Shaping a nanobody against an acyl carrier protein

How does a binder cover exposed hydrophobic side chains while also accommodating the polar and acidic groups beside them? That is the problem posed by a mostly helical site on the target, an acyl carrier protein from a Rhodospirillaceae bacterium.

Target sequence: MTPTETISVMSLKKLTDLFRETFEDESLVLRPDLTARDVEKWDSFNHISLVIGIETIFDITLTTKEISAMGNVGDLIACLQGKDIDIAWGKDRF

Starting nanobody: QVQLQESGGGLVQAGGSLRLSCAASGQTSSIAVTGWFRQAPGKEREFVALIVRRNGSTYYADSVQGRFTISRDNAETTVYLQMNSLKPEDTAVYYCAARVFEGGGGFRLSLYWGQGTQVTVSS

All structures and effects described here come from computation, not from experiment. Residues are numbered sequentially along each chain, with no antibody numbering scheme, and belong to the nanobody unless marked as the target's. Each trial mutates the parent, meaning the best design so far, and is compared with it.

1. What does R99N in CDR3 do? Prediction: It is expected to reduce affinity sharply. R99 hydrogen-bonds to target N46 and the backbone of target T22, and lies against target T22, F45 and S49. With asparagine, the nanobody has no reliably modelled position on the target. The shorter side chain probably cannot span these partners. The parent is retained.

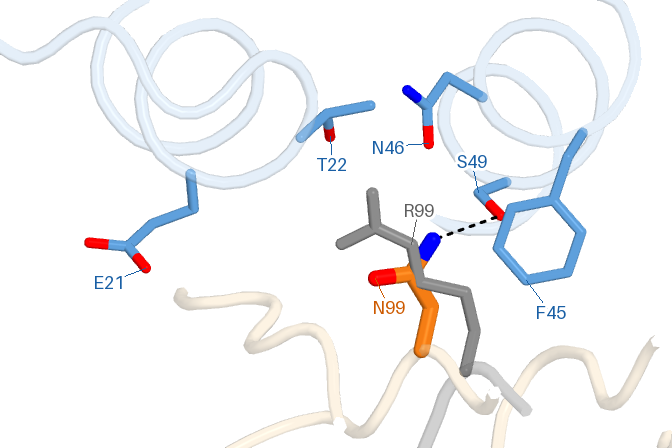
R99N is shown with the old side chain in gray, the new one in orange, and target E21, T22, F45, N46 and S49 in blue. Throughout, dashed lines are the polar contacts of just the one model drawn; the text counts only contacts that most of the models share.

2. How does R108K in CDR3 fare? Prediction: It scores about level with the parent. R108 only grazes target E21, and lysine makes no lasting contact. In this parent, either positive side chain seems to serve, and R108 stays.

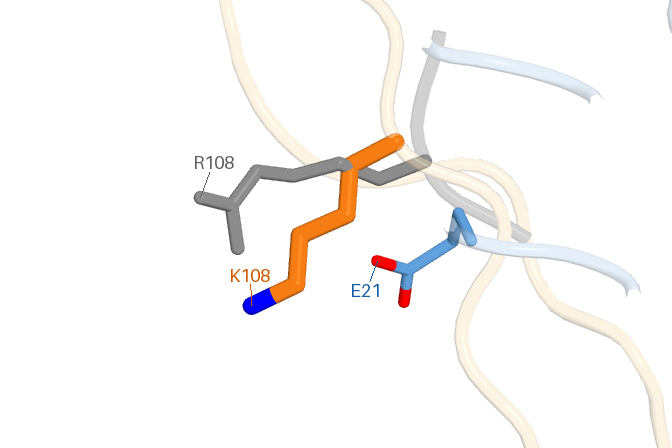
R108K is shown beside target E21.

3. What follows from A97Y, at the start of CDR3? Prediction: Binding is predicted to weaken greatly. A97 makes marginal contact with target F45, and the tyrosine variant yields no dependable complex. There is probably too little room here for an aromatic ring, so alanine remains.

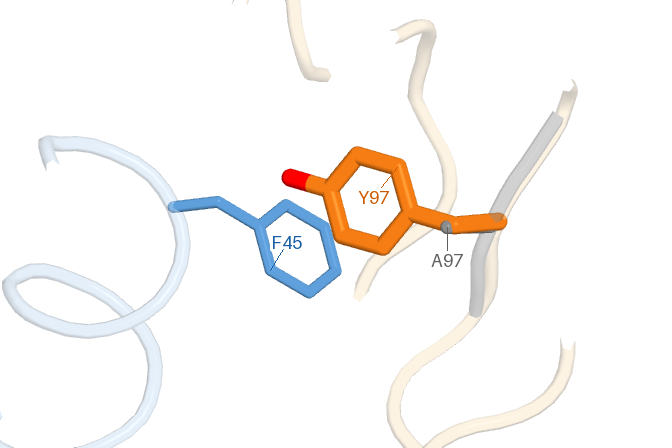
A97Y is shown near target F45, with the variant overlaid on the parent's pose.

4. What happens with L50P and V52I together in CDR2? Prediction: The pair scores below the parent. L50 rests against target F45 and I48, whereas proline keeps only target I48. At nanobody position 52, isoleucine preserves valine's contact with target I52 and adds target I48. Losing contact with target F45, or straining the strand with proline, may outweigh that gain, but neither mutation is tested alone. Both are dropped.

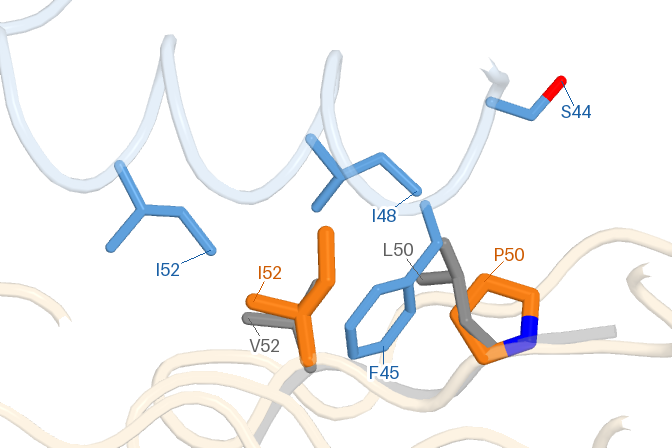
L50P and V52I are shown with target S44, F45, I48 and I52.

5. What is the effect of G35M in CDR1? Prediction: Predicted affinity decreases steeply. G35 sits just within reach of target F45, and with methionine no convincing binding arrangement emerges. Having no side chain, glycine may leave space that the target's ring needs. The parent stands.

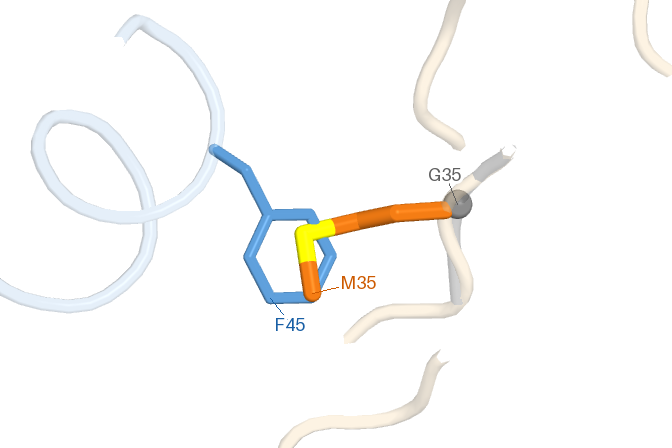
G35M is shown near target F45, with the variant placed on the parent's pose.

6. How do Y59I in CDR2 and L111W in CDR3 perform together? Prediction: They underperform the parent by a wide margin in silico. Y59 lies against target I48 and L111 against target F45, while the variant cannot be placed with confidence. Isoleucine may fall short of its partner, or tryptophan may crowd the target's ring. The two effects cannot be separated, and neither mutation is kept.

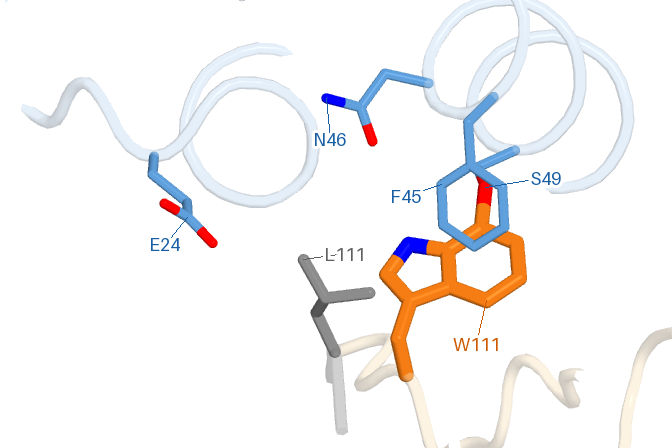
L111W is shown with target E24, F45, N46 and S49.

7. What does A32V in CDR1 change? Prediction: Predicted affinity is essentially unchanged. Alanine brushes target I52, and valine settles against it more fully. An added hydrophobic contact therefore need not improve a design. The parent keeps A32.

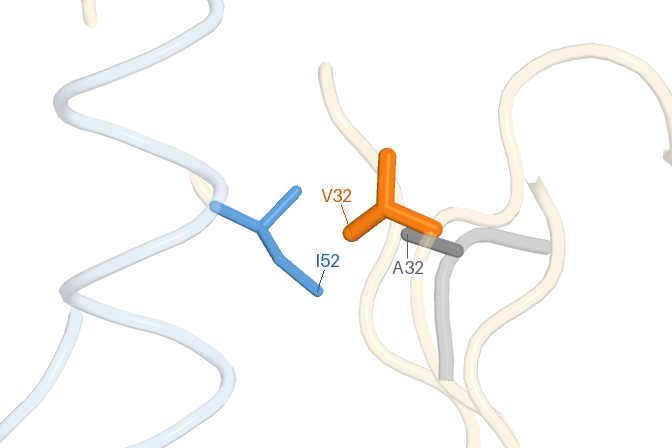
A32V is shown beside target I52.

8. How does R99I in CDR3 fare? Prediction: It scores far below the parent, and no trustworthy complex is modelled. Isoleucine is hydrophobic and might suit target F45, but its side chain cannot make arginine's hydrogen bonds to target T22 and N46. This suggests that a short nonpolar group is not enough here. R99 stays.

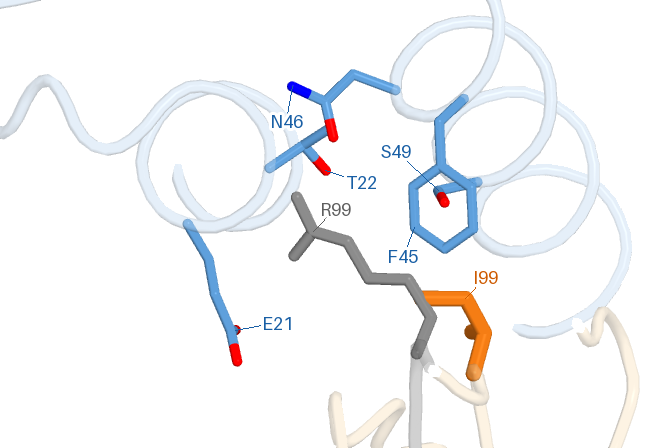
R99I is shown with target E21, T22, F45, N46 and S49.

9. What follows from F107R in CDR3? Prediction: It is expected to enhance affinity. F107 lies against target K14 and I57. Arginine gives up that packing and puts its positive charge near target K14, which would ordinarily be unfavorable. The contacts do not explain the gain. The F107R variant becomes the parent.

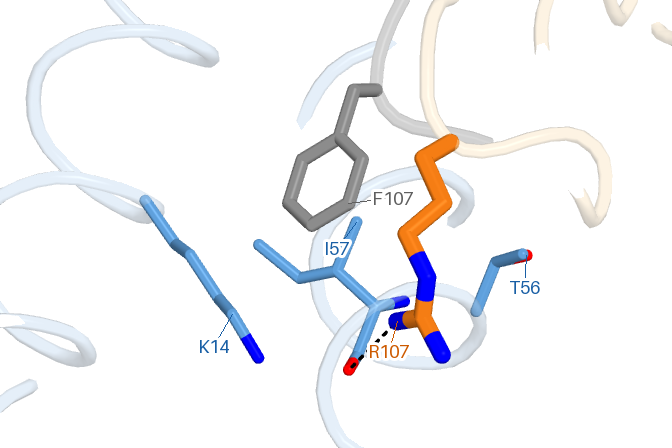
F107R is shown with target K14, T56 and I57.

10. What do R99K, S110D and L111K do together in CDR3? Prediction: They are predicted to weaken binding severely. In the parent, R99 hydrogen-bonds to target T22 and N46, S110 grazes target E21, and L111 rests on target F45. The variant has no reliable placement. Lysine lacks arginine's branched hydrogen-bonding head, aspartate may repel target E21, and K111 would bring a charge to a hydrophobic contact. Any of these could contribute, and all are discarded.

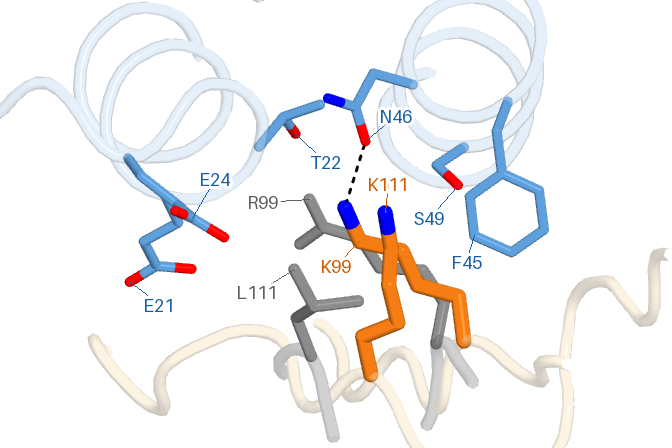
R99K and L111K are shown with target E21, T22, E24, F45, N46 and S49.

11. What does R99N do in the parent that carries R107? Prediction: Predicted affinity again decreases sharply. As in trial 1, no credible complex is found. The mutation at position 107 evidently does not compensate for removing the arginine that links target T22, F45, N46 and S49. The parent is unchanged.

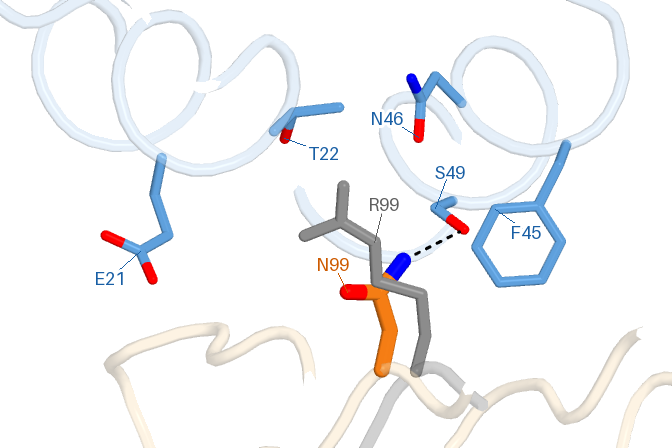
R99N is shown among target E21, T22, F45, N46 and S49.

12. What is the effect of V33L in CDR1? Prediction: It is predicted to strengthen binding. Valine reaches only target F45, while leucine extends to target I48 and S49 as well. Nearby, R99 gains a hydrogen bond to target S49, and L109 loses its contact with that residue. The longer hydrophobic side chain appears to fill the space along the helix better. V33L is carried forward.

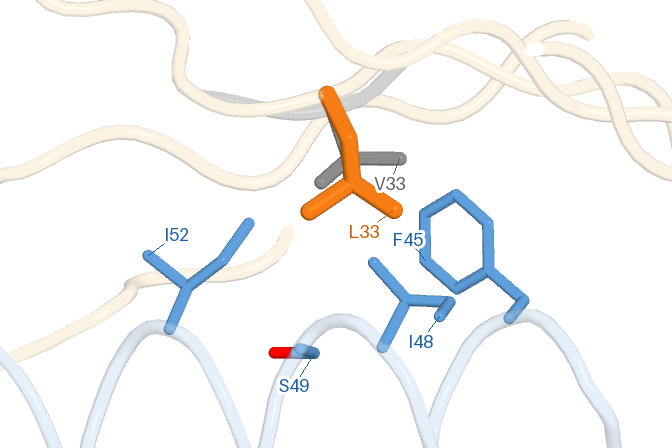
V33L is shown with target F45, I48, S49 and I52.

13. How does G35F in CDR1 fare? Prediction: It underperforms heavily in silico. Glycine's slight contact with target F45 gives way to a complex that cannot be modelled with confidence. Methionine and phenylalanine differ in shape yet fare alike, which points to bulk as the likely problem. G35 is retained.

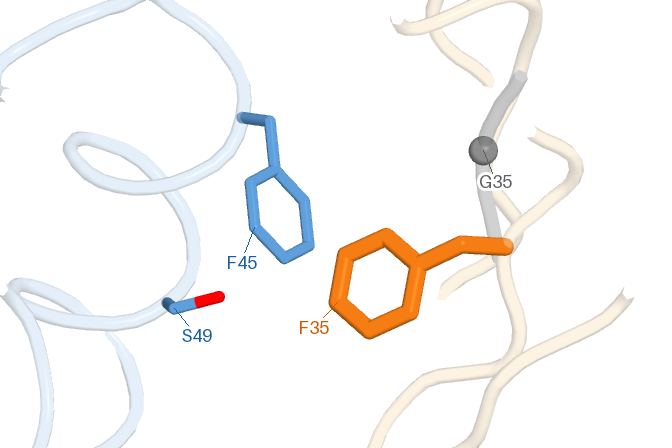
G35F is shown with target F45 and S49.

14. What happens with R108H and L109V together in CDR3? Prediction: The pair scores above the parent. In this parent R108 forms a salt bridge with target E21, which histidine only skims. L109 lies against target I52, whereas valine lies against target E21 and forms a backbone hydrogen bond with it. F101 also trades contact with target T56 for target G53. The loop may sit better overall despite losing the salt bridge, though neither mutation can be credited alone. Both join the parent.

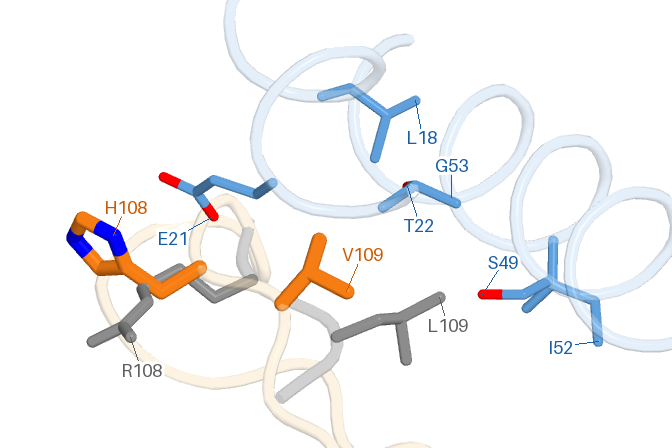
R108H and L109V are shown with target L18, E21, T22, S49, I52 and G53.

15. What follows from A32V in CDR1 with G103L and R107L in CDR3? Prediction: The combination outperforms the parent in silico. Position 32 loses its faint contact with target I52, and position 103 goes from no stable contact to a light touch on target T56. R107 lies against target K14, but leucine instead covers target G53, T56 and I57. That uncharged patch plausibly suits leucine, although the trial does not isolate its contribution. All three mutations are carried forward.

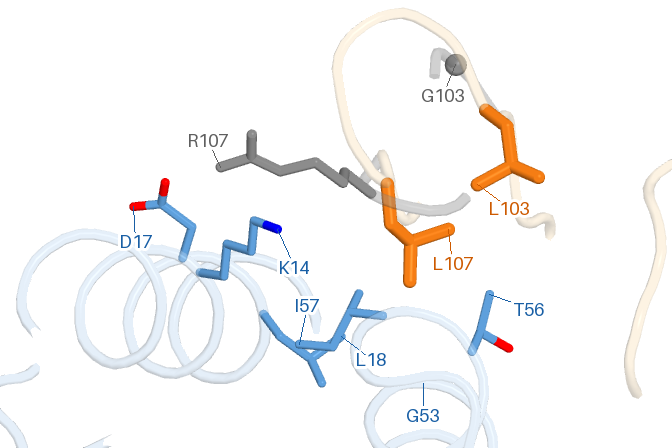
R107L and G103L are shown with target K14, D17, L18, G53, T56 and I57.

16. What do L33D in CDR1 and L107V in CDR3 do together? Prediction: They are expected to reduce affinity greatly. The nanobody shifts on the target. Aspartate loses leucine's contacts with target F45, I48 and S49 and merely brushes target I52. V107 keeps target I57 but leaves target G53 and T56 for target K14 and D17, with a backbone hydrogen bond to the latter. Elsewhere, F47 loses target S44, L50 loses target I48, V32 gains target T56, V52 gains target I52, and the R54 salt bridge moves from target E55 to target D59. A charge facing the hydrophobic patch is a likely cause, but L107V may share the blame. Neither is kept.

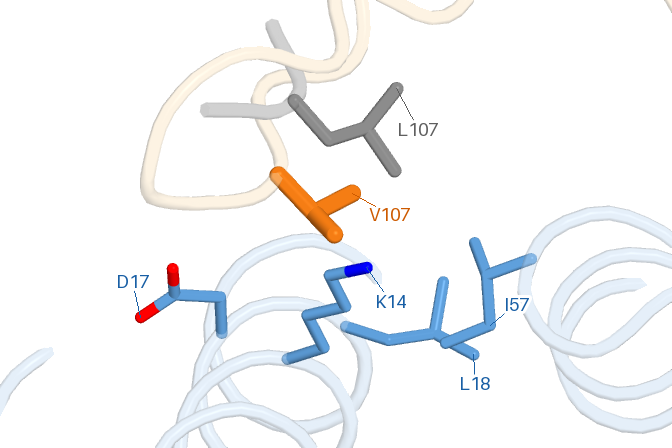
L107V is shown with target K14, D17, L18 and I57, with the parent overlaid on the variant's pose.

The best design overall comes from trial 15 and carries A32V, V33L, G103L, F107L, R108H and L109V. It scores far above the starting nanobody, and its interface is modelled with confidence.

Final nanobody: QVQLQESGGGLVQAGGSLRLSCAASGQTSSIVLTGWFRQAPGKEREFVALIVRRNGSTYYADSVQGRFTISRDNAETTVYLQMNSLKPEDTAVYYCAARVFELGGGLHVSLYWGQGTQVTVSS

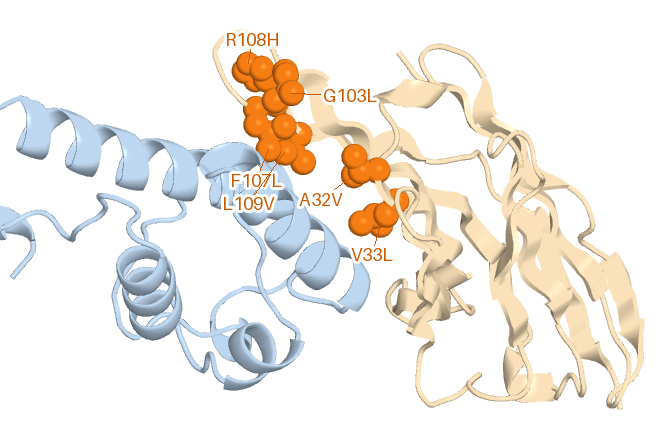
The final complex is shown with the target in pale blue, the nanobody in pale orange, and side chains that differ from the start as orange spheres.

What does this target want from a binder? The predictions favor a hydrophobic enclosure for target F45, built from L33, L50, L111 and framework residues F37 and F47, with L33, L50 and Y59 also covering target I48. Leucine is preferred to valine at position 33. At position 99 they favor arginine, which lies along target F45 while hydrogen-bonding to target T22, N46 and S49.

Around that core, the favored design places hydrophobic F101 and L107 along the helix from target I52 to I57, pairs R54 with target E55, and meets target E21 through a backbone hydrogen bond from V109. The predictions argue against bulky residues at positions 35 and 97 and against replacing R99. With less certainty, because these mutations come in combinations, they also disfavor charge at positions 33 and 111, proline at 50, and Y59I together with L111W.